Student: The site on this target includes a tryptophan that sits on a strand and offers a broad aromatic face. The protein is a Crinkler effector N-terminal domain-containing protein from Jimgerdemannia flammicorona, and this sequence may be just one domain of it: MIIRLKLRHPKGLSLPTTMTAQIIWFKLTSPQEETSWIKLSLANVNDVNDLKEAIKNKKPVDLKDHDADRLILKAKKGTESDEQAQELNNSRESVLSLQERFGNDFEILVFLPAGK

The starting design is a 73-residue helical minibinder: SSAESARVVNEFLRDVRSDPDADVATIVRRYSDVLLNDDSLTLDQYRRMLRALARQFARQGLSFDEFNRLLRQ

Predicted structure:
């Protein structure tokens, strides 16, 4: 039997909710510029505070003037536009909660103040 | 490097797509370092790799829990 899959609407073929993503993607955004998407491992990342630390450790030169705990993060589903991203106001929110809210392949926008 | 990542992605896609009975577990293990650790891999390349795997997983009746397990190996 030949089974044909059509991947036209990623939301309709999204990963099962029980699948634990090991990788998410983020970009650094400032009023003047933004980076391309950067891969981030979720190994040893349990909450938003850990996520901020992992981001700084991934781009230490770019973020040298920014303490990890002061980074402003917004999250979105991979199918959403950047304008739909929601600020993560609770540094103790778990990664499991983020995956429930935004999907296993959630994406992160990191906001930097002007000039750095 | 970016050029090496592009070559590896093309090899991966060929390996996954060339055989309807492809050994997906071996392919995922072979390329797990690229999927997890290659910083020159773009999001678009990553999505292409995942789509190709998803098609093979569905064709072979494999779940995404198996994908995560293979990546942890």
């Amino acid at each position: 039997m030949i089974i044909r899959l059509k991947l036209r609407h990623p939301k309709g073929l999204s990963l099962p909710t029980t699948m634990t993503a090991q990788i998410i993607w983020f970009k650094l955004t400032s009023p003047q510029e933004e980076t391309s998407w950067i891969k981030l491992s979720l190994a040893n990342v349990n909450d938003v505070n850990d996520l901020k630390e992992a981001i700084k450790n991934k781009k230490p030169v770019d973020l040298k003037d920014h303490d990890a705990d002061r980074l402003i993060l917004k999250a979105k589903k991979g199918t959403e536009s950047d304008e739909q991203a929601q600020e993560l106001n609770n540094s103790r929110e778990s990664v499991l909660s983020l995956q429930e809210r935004f999907g296993n392949d959630f994406e992160i926008l990191v906001f930097l103040p002007a000039g750095k | 490097s970016s050029a090496e990542s592009a070559r590896v992605v093309n090899e991966f896609l060929r390996d996954v797509r060339s055989d309807p009975d492809a050994d997906v577990a071996t392919i995922v293990r072979r390329y797990s370092d690229v999927l997890l650790n290659d910083d020159s891999l773009t999001l678009d390349q990553y999505r292409r790799m995942l789509r190709a795997l998803a098609r093979q997983f569905a064709r072979q009746g494999l779940s995404f829990d198996e994908f995560n397990r293979l990546l942890r190996q």

How do the two meet?

Tutor: The structures and every effect on binding come from a model's assessment of the interface, not from measurement. That tryptophan is the target's Trp25, and the binder's third helix rests Leu43 and Tyr46 against it. Binder Arg47 forms a salt bridge with target Glu107, while the backbone at the end of the second helix and in the following loop hydrogen-bonds to target Lys39.

Student: What happens with Arg51 to Thr and Arg59 to Ala in the binder's third helix?

Tutor: The pair is predicted to be tolerated, with no real gain. Neither position keeps a steady contact with the target before or after, which may explain the indifference, although the pose moves. The starting sequence remains the working design.

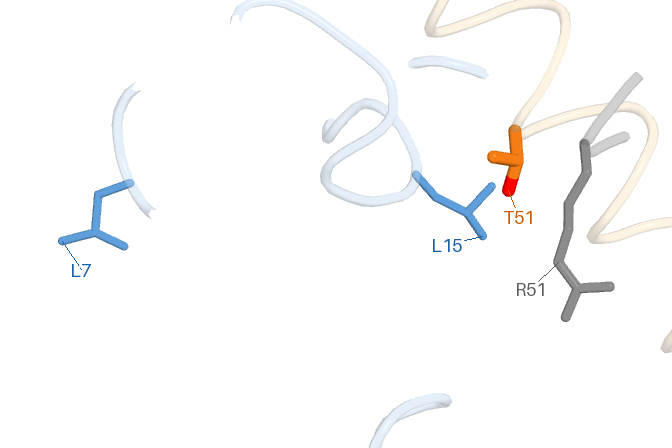
Arg51 to Thr near target Leu7 and Leu15, with the old side chain gray, the new one orange and target residues blue. Each close-up shows one of several predicted models, with close polar atoms joined by dashes; the text follows the consensus of the predictions, so the two can differ.

Student: And Leu35 to Ser with Leu43 to His?

Tutor: Predicted affinity increases greatly, and this becomes the working design. Ser35, in the second helix, keeps the backbone hydrogen bond to target Lys39 and now lies against target Ile23. His43 retains the leucine's contact with target Trp25 and Trp37 and adds a hydrogen bond to target Glu107. A small polar ring plausibly suits a spot where aromatics adjoin an acid, but the binder also adopts a different pose, and neither substitution can take the credit alone.

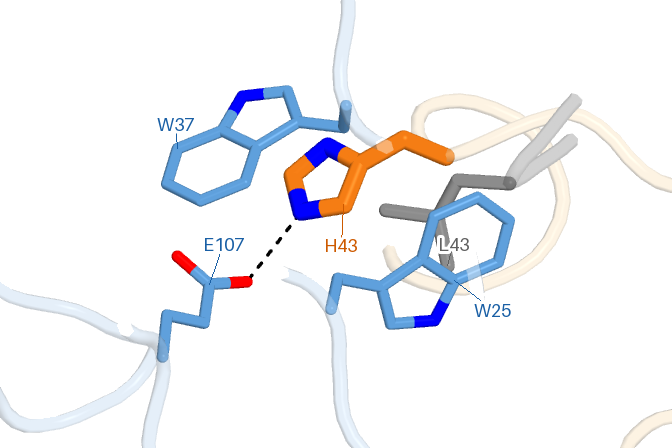
Leu43 to His with target Trp25, Trp37 and Glu107.

Student: What about Thr42 to Ile with His43 to Trp?

Tutor: That variant scores far below the working design, and the model cannot place it reliably. Binder Thr42, in the loop before the third helix, only grazes target Trp25. Tryptophan may be too large for the histidine's place or unable to reach target Glu107 in the same way, though the isoleucine could also contribute.

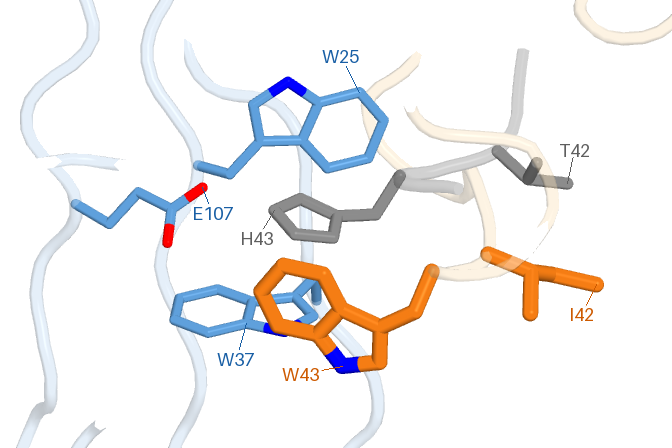
His43 to Trp and Thr42 to Ile, laid onto the earlier pose, with target Trp25, Trp37 and Glu107.

Student: How do Arg29 to Leu and Arg30 to Pro fare in the second helix?

Tutor: The variant is much less likely to bind, by the model, and has no dependable pose. Binder Arg29 just brushes target Leu5 and Arg30 holds no steady contact, so lost contacts explain little. Proline lacks a backbone amide hydrogen and might distort this helix.

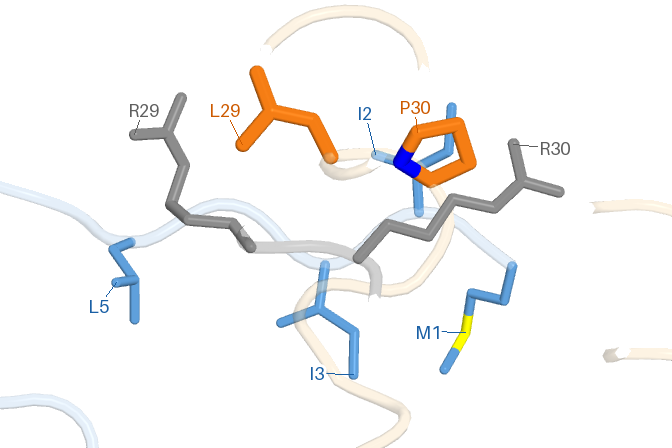
Arg29 to Leu and Arg30 to Pro, laid onto the earlier pose, with target Met1, Ile2, Ile3 and Leu5.

Student: What does Leu36 to Ala do?

Tutor: Predicted affinity decreases sharply, so the working design keeps leucine. At the end of the second helix, Leu36 lies against target Ala21 and Ile23 and hydrogen-bonds through its backbone to target Lys39. Ala36 instead touches target Thr20, in a shifted pose. Binder Tyr46 and Leu50 find new contacts, but Arg47 loses its salt bridge to target Asp105 and approaches the like charge of target Lys76, and binder Arg72 loses its hydrogen bond to target Asn104. The cost may lie in this wider rearrangement.

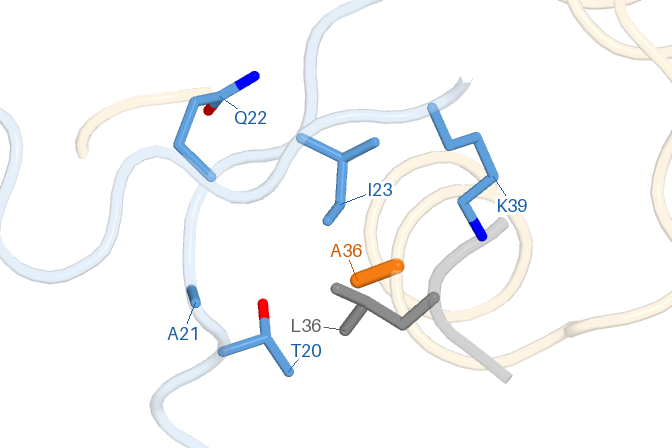
Leu36 to Ala with target Thr20, Ala21, Gln22, Ile23 and Lys39.

Student: And Arg47 to Ile, in the third helix?

Tutor: It is predicted to be severely damaging, leaving no trustworthy placement. The arginine rests against target Gly78, hydrogen-bonds to its backbone and forms salt bridges with target Asp105 and Glu107. Isoleucine has neither the charge nor the side-chain donors, so this acidic patch probably loses its partner.

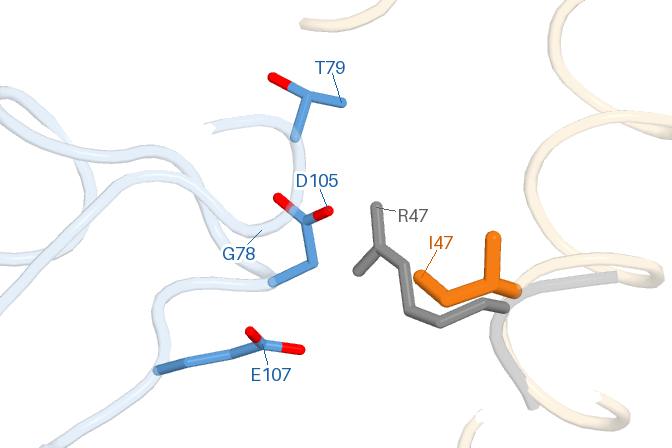
Arg47 to Ile, laid onto the earlier pose, with target Gly78, Thr79, Asp105 and Glu107.

Student: Suppose the binder takes Asp33 to Tyr, Asp38 to Ser, Arg47 to Glu and Leu71 to Ala.

Tutor: It is predicted to bind far more weakly. In a displaced pose, Tyr33 gains contact with target Leu15 and Met19, and Ser38 preserves the backbone bond to target Lys39. However, Glu47 puts negative charge beside target Glu107, Ala71 has only a faint version of the leucine's contact with target Asn104, and binder Arg72 loses its bond there. Charge reversal is a likely contributor, though it isn't isolated.

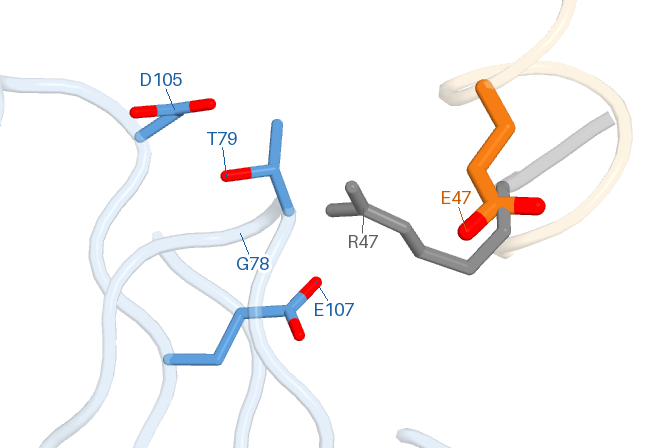
Arg47 to Glu with target Gly78, Thr79, Asp105 and Glu107.

Student: What of Asp33 to Ser, Ser35 to Glu, Leu36 to Phe and Arg72 to Lys?

Tutor: Together they score far below the working design, with the pose left uncertain. Binder positions 35 and 36 sit close against target Ile23, where larger side chains could disturb the backbone bonds to target Lys39. Lysine might also miss the arginine's bond to target Asn104. These possibilities cannot be separated.

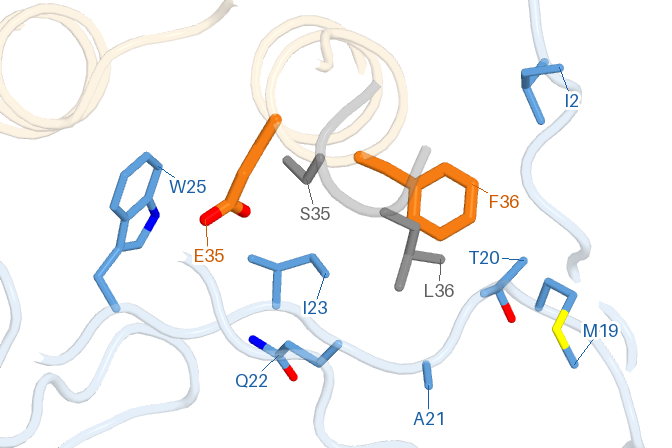
Leu36 to Phe and Ser35 to Glu with target residues including Ala21, Ile23 and Trp25.

Student: How about Asp39 to Tyr, in the binder's loop between the second and third helices?

Tutor: Predicted affinity falls steeply, and no convincing pose emerges. The aspartate makes only glancing contact with target Lys39, too little to explain the result. Its charge or its influence on the loop's shape may matter.

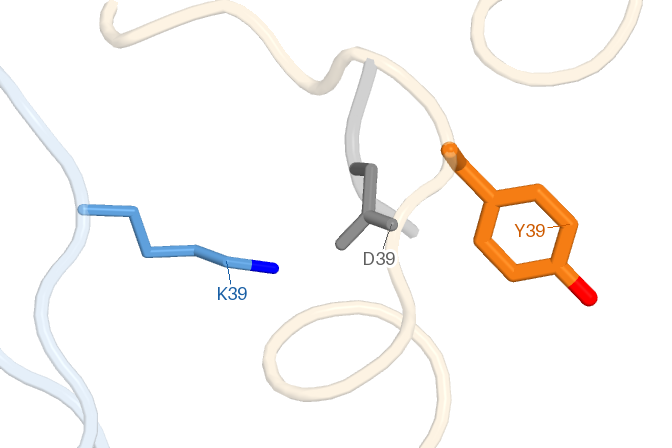
Binder Asp39 to Tyr, laid onto the earlier pose, with target Lys39.

Student: And Arg29 to Asn, Arg47 to Leu, Leu71 to Val and Arg72 to Gln?

Tutor: By the model, this variant is far less likely to bind, and its position on the target is unresolved. Leu47 cannot form salt bridges with target Asp105 and Glu107, and both fourth-helix substitutions shorten side chains that meet target Asn104. Removing three arginines also makes the binder less positive, so several causes are possible.

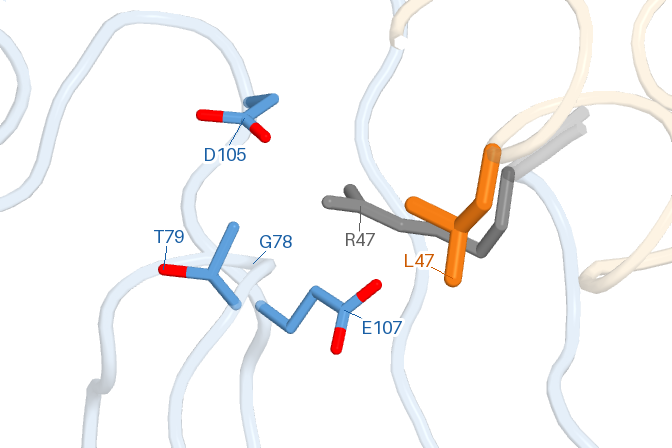
Arg47 to Leu, laid onto the earlier pose, with target Gly78, Thr79, Asp105 and Glu107.

Student: What comes of Arg30 to Tyr, Asp39 to Glu, Leu41 to Arg and Leu50 to Ile?

Tutor: The combination is predicted to be very damaging, and the model settles on no credible pose. Binder Leu41 skims target Trp25, and Leu50 lies against target Asp105. An arginine near the target's lysines, or a beta-branched residue in the third helix, could be unfavorable, but the old contacts point to no single cause.

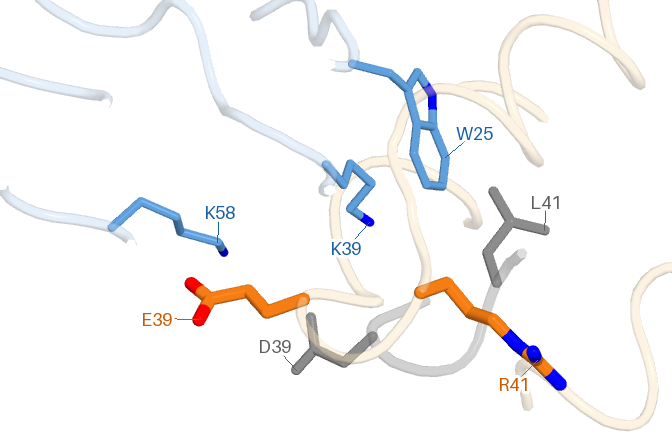
Binder Asp39 to Glu and Leu41 to Arg, laid onto the earlier pose, with target Trp25, Lys39 and Lys58.

Student: What about Thr42 to Trp alone?

Tutor: This variant is predicted to bind much more weakly and cannot be placed with confidence. The threonine's slight contact with target Trp25 hardly accounts for that. Threonine often caps the start of a helix, a role that neither tryptophan nor the earlier isoleucine fills well, so the cause may lie within the binder.

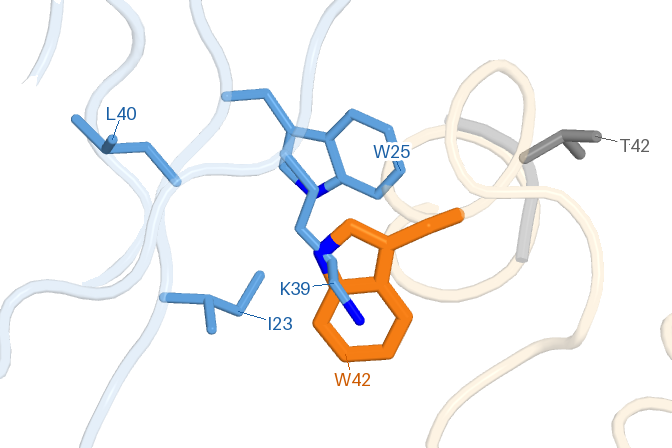
Thr42 to Trp, laid onto the earlier pose, with target Ile23, Trp25, Lys39 and Leu40.

Student: How do Tyr31 to Phe, Asp38 to Gln, Ala54 to Arg and Leu71 to Ile fare?

Tutor: Predicted affinity increases, and all four enter the working design. Phe31, like the tyrosine, has no steady target contact, and Gln38 keeps the backbone bond to target Lys39. Arg54 brings positive charge to the edge of target Asp105, while Ile71 meets target Gln22 instead of Asn104. Binder Leu41 settles against target Trp25, although binder Asn68 and Arg72 lose hydrogen bonds to target Asn104. Better charge matching and packing may outweigh those losses, but no substitution is isolated.

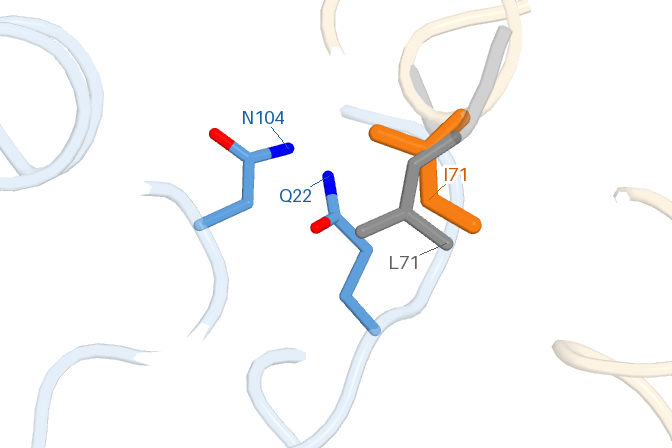
Leu71 to Ile with target Gln22 and Asn104.

Student: And Arg47 to Leu, Leu50 to Tyr, Arg54 to Lys and Ile71 to Asn?

Tutor: That set scores below the working design. The pose moves, and Leu47 only brushes target Glu107, giving up the arginine's contact with target Gly78 and salt bridge to Asp105. Lys54 finds no steady partner. Tyr50 stays against target Asp105 and Asn71 adds a backbone hydrogen bond with target Gln22, apparently too little to compensate.

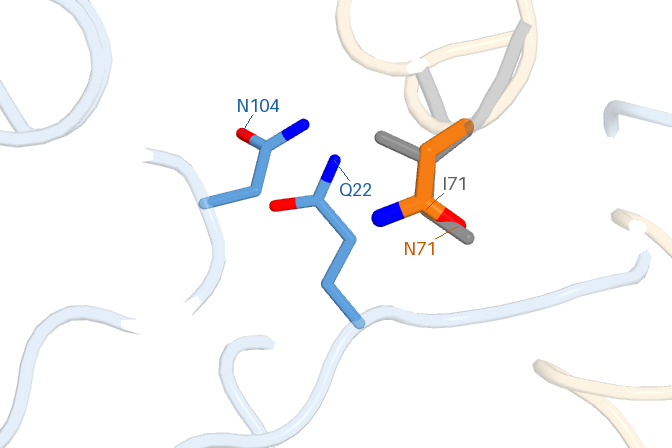
Ile71 to Asn, with the old binder laid onto the new pose, beside target Gln22 and Asn104.

Student: What does Leu36 to Ala do in the present working design?

Tutor: Here it is predicted to be advantageous, and it is carried forward. Alanine gives up the contacts with target Ala21 and Ile23, but this time the backbone bond to target Lys39 survives, and binder Asp33 gains a hydrogen bond to target Thr20. The four substitutions adopted since the earlier attempt may hold the pose well enough to make the leucine's bulk unnecessary.

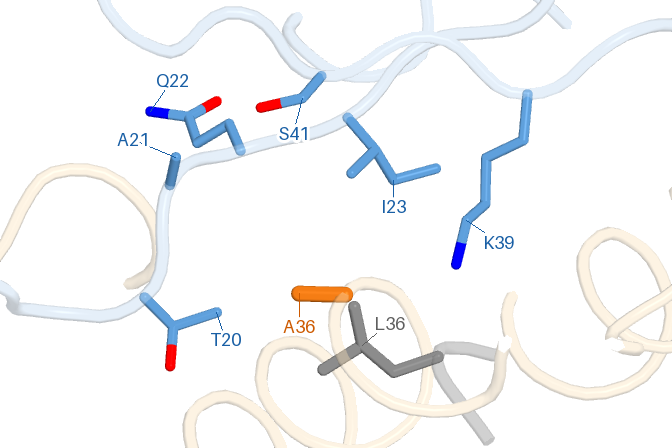
Leu36 to Ala with target residues including Thr20, Ala21, Ile23 and Lys39.

Student: What about Arg54 to His?

Tutor: Predicted affinity is essentially unchanged, and the working design keeps arginine. Arg54 by now forms a salt bridge with target Asp105, whereas histidine makes no lasting contact. That bridge seems dispensable, perhaps because binder Arg47 already pairs with the same aspartate.

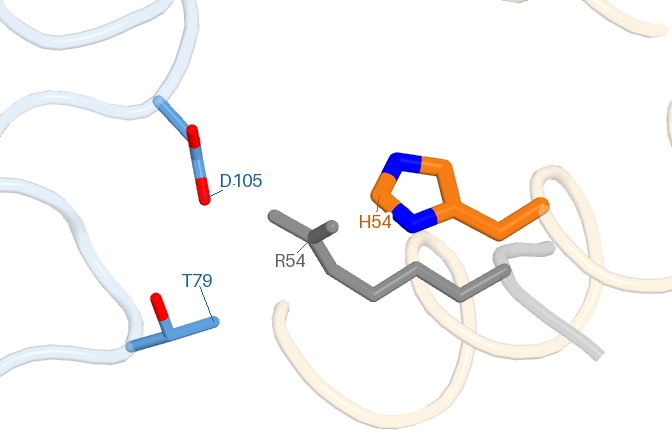
Arg54 to His with target Thr79 and Asp105.

Student: And Asn68 to Leu, in the fourth helix?

Tutor: The variant is predicted to bind more weakly. Like asparagine, leucine lies against target Asn104, and it also reaches target Gln99. The pose shifts, bringing binder Phe67 to target Asn104 and binder Arg72 to target Leu96 and Gln99, while binder Ile71 loses the contact it has regained with Asn104. The added contacts don't explain the decline, though a hydrophobic side chain may suit this polar surface less well.

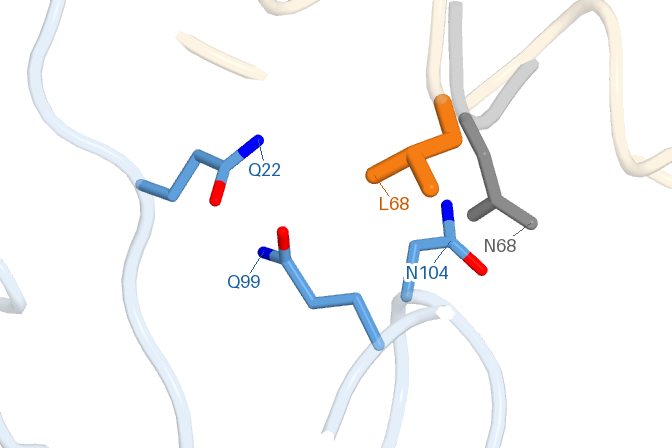
Asn68 to Leu, with the old binder laid onto the new pose, beside target Gln22, Gln99 and Asn104.

Student: Which design is best overall?

Tutor: The one carrying Phe31, Ser35, Ala36, Gln38, His43, Arg54 and Ile71. It scores far above the start and has a confidently predicted interface: SSAESARVVNEFLRDVRSDPDADVATIVRRFSDVSANQDSLTHDQYRRMLRALRRQFARQGLSFDEFNRLIRQ

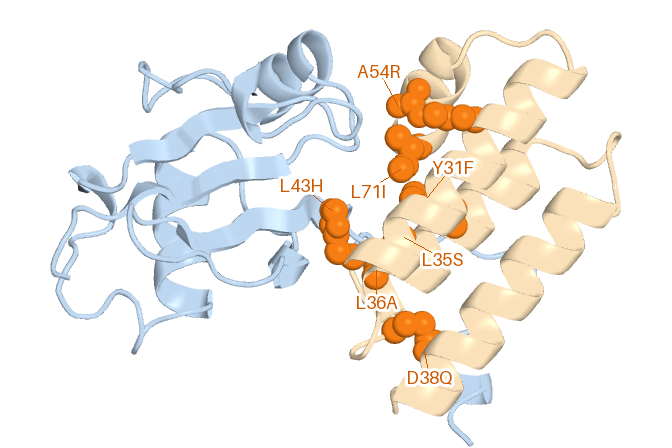
The final complex, with the target pale blue, the binder pale orange and the side chains that differ from the start as orange spheres.

Student: So what does this target want from a binder?

Tutor: The predictions favor covering target Trp25 with binder Leu41, His43 and Tyr46, with the histidine also meeting target Trp37 and hydrogen-bonding to Glu107. They favor arginine at binder position 47, facing target Gly78 and Asp105, since every variant replacing it scores lower. Binder Leu50 also lies against that aspartate, while the extra charge at 54 appears optional.

Binder positions 35, 36 and 38 supply backbone hydrogen bonds to target Lys39. The best design has small side chains at 35 and 36, though alanine at 36 helps only in the later background, where binder Asp33 then bonds to target Thr20. In the fourth helix, Asn68, Ile71 and Arg72 gather around target Asn104, and asparagine is preferred to leucine at 68.

The predictions argue against hydrophobic or acidic residues at binder position 47, and against large aromatics replacing binder Asp39 or Thr42, however little those two touch the target. Proline in the second helix and tryptophan at 43 are also suspect, though each appears only alongside another substitution.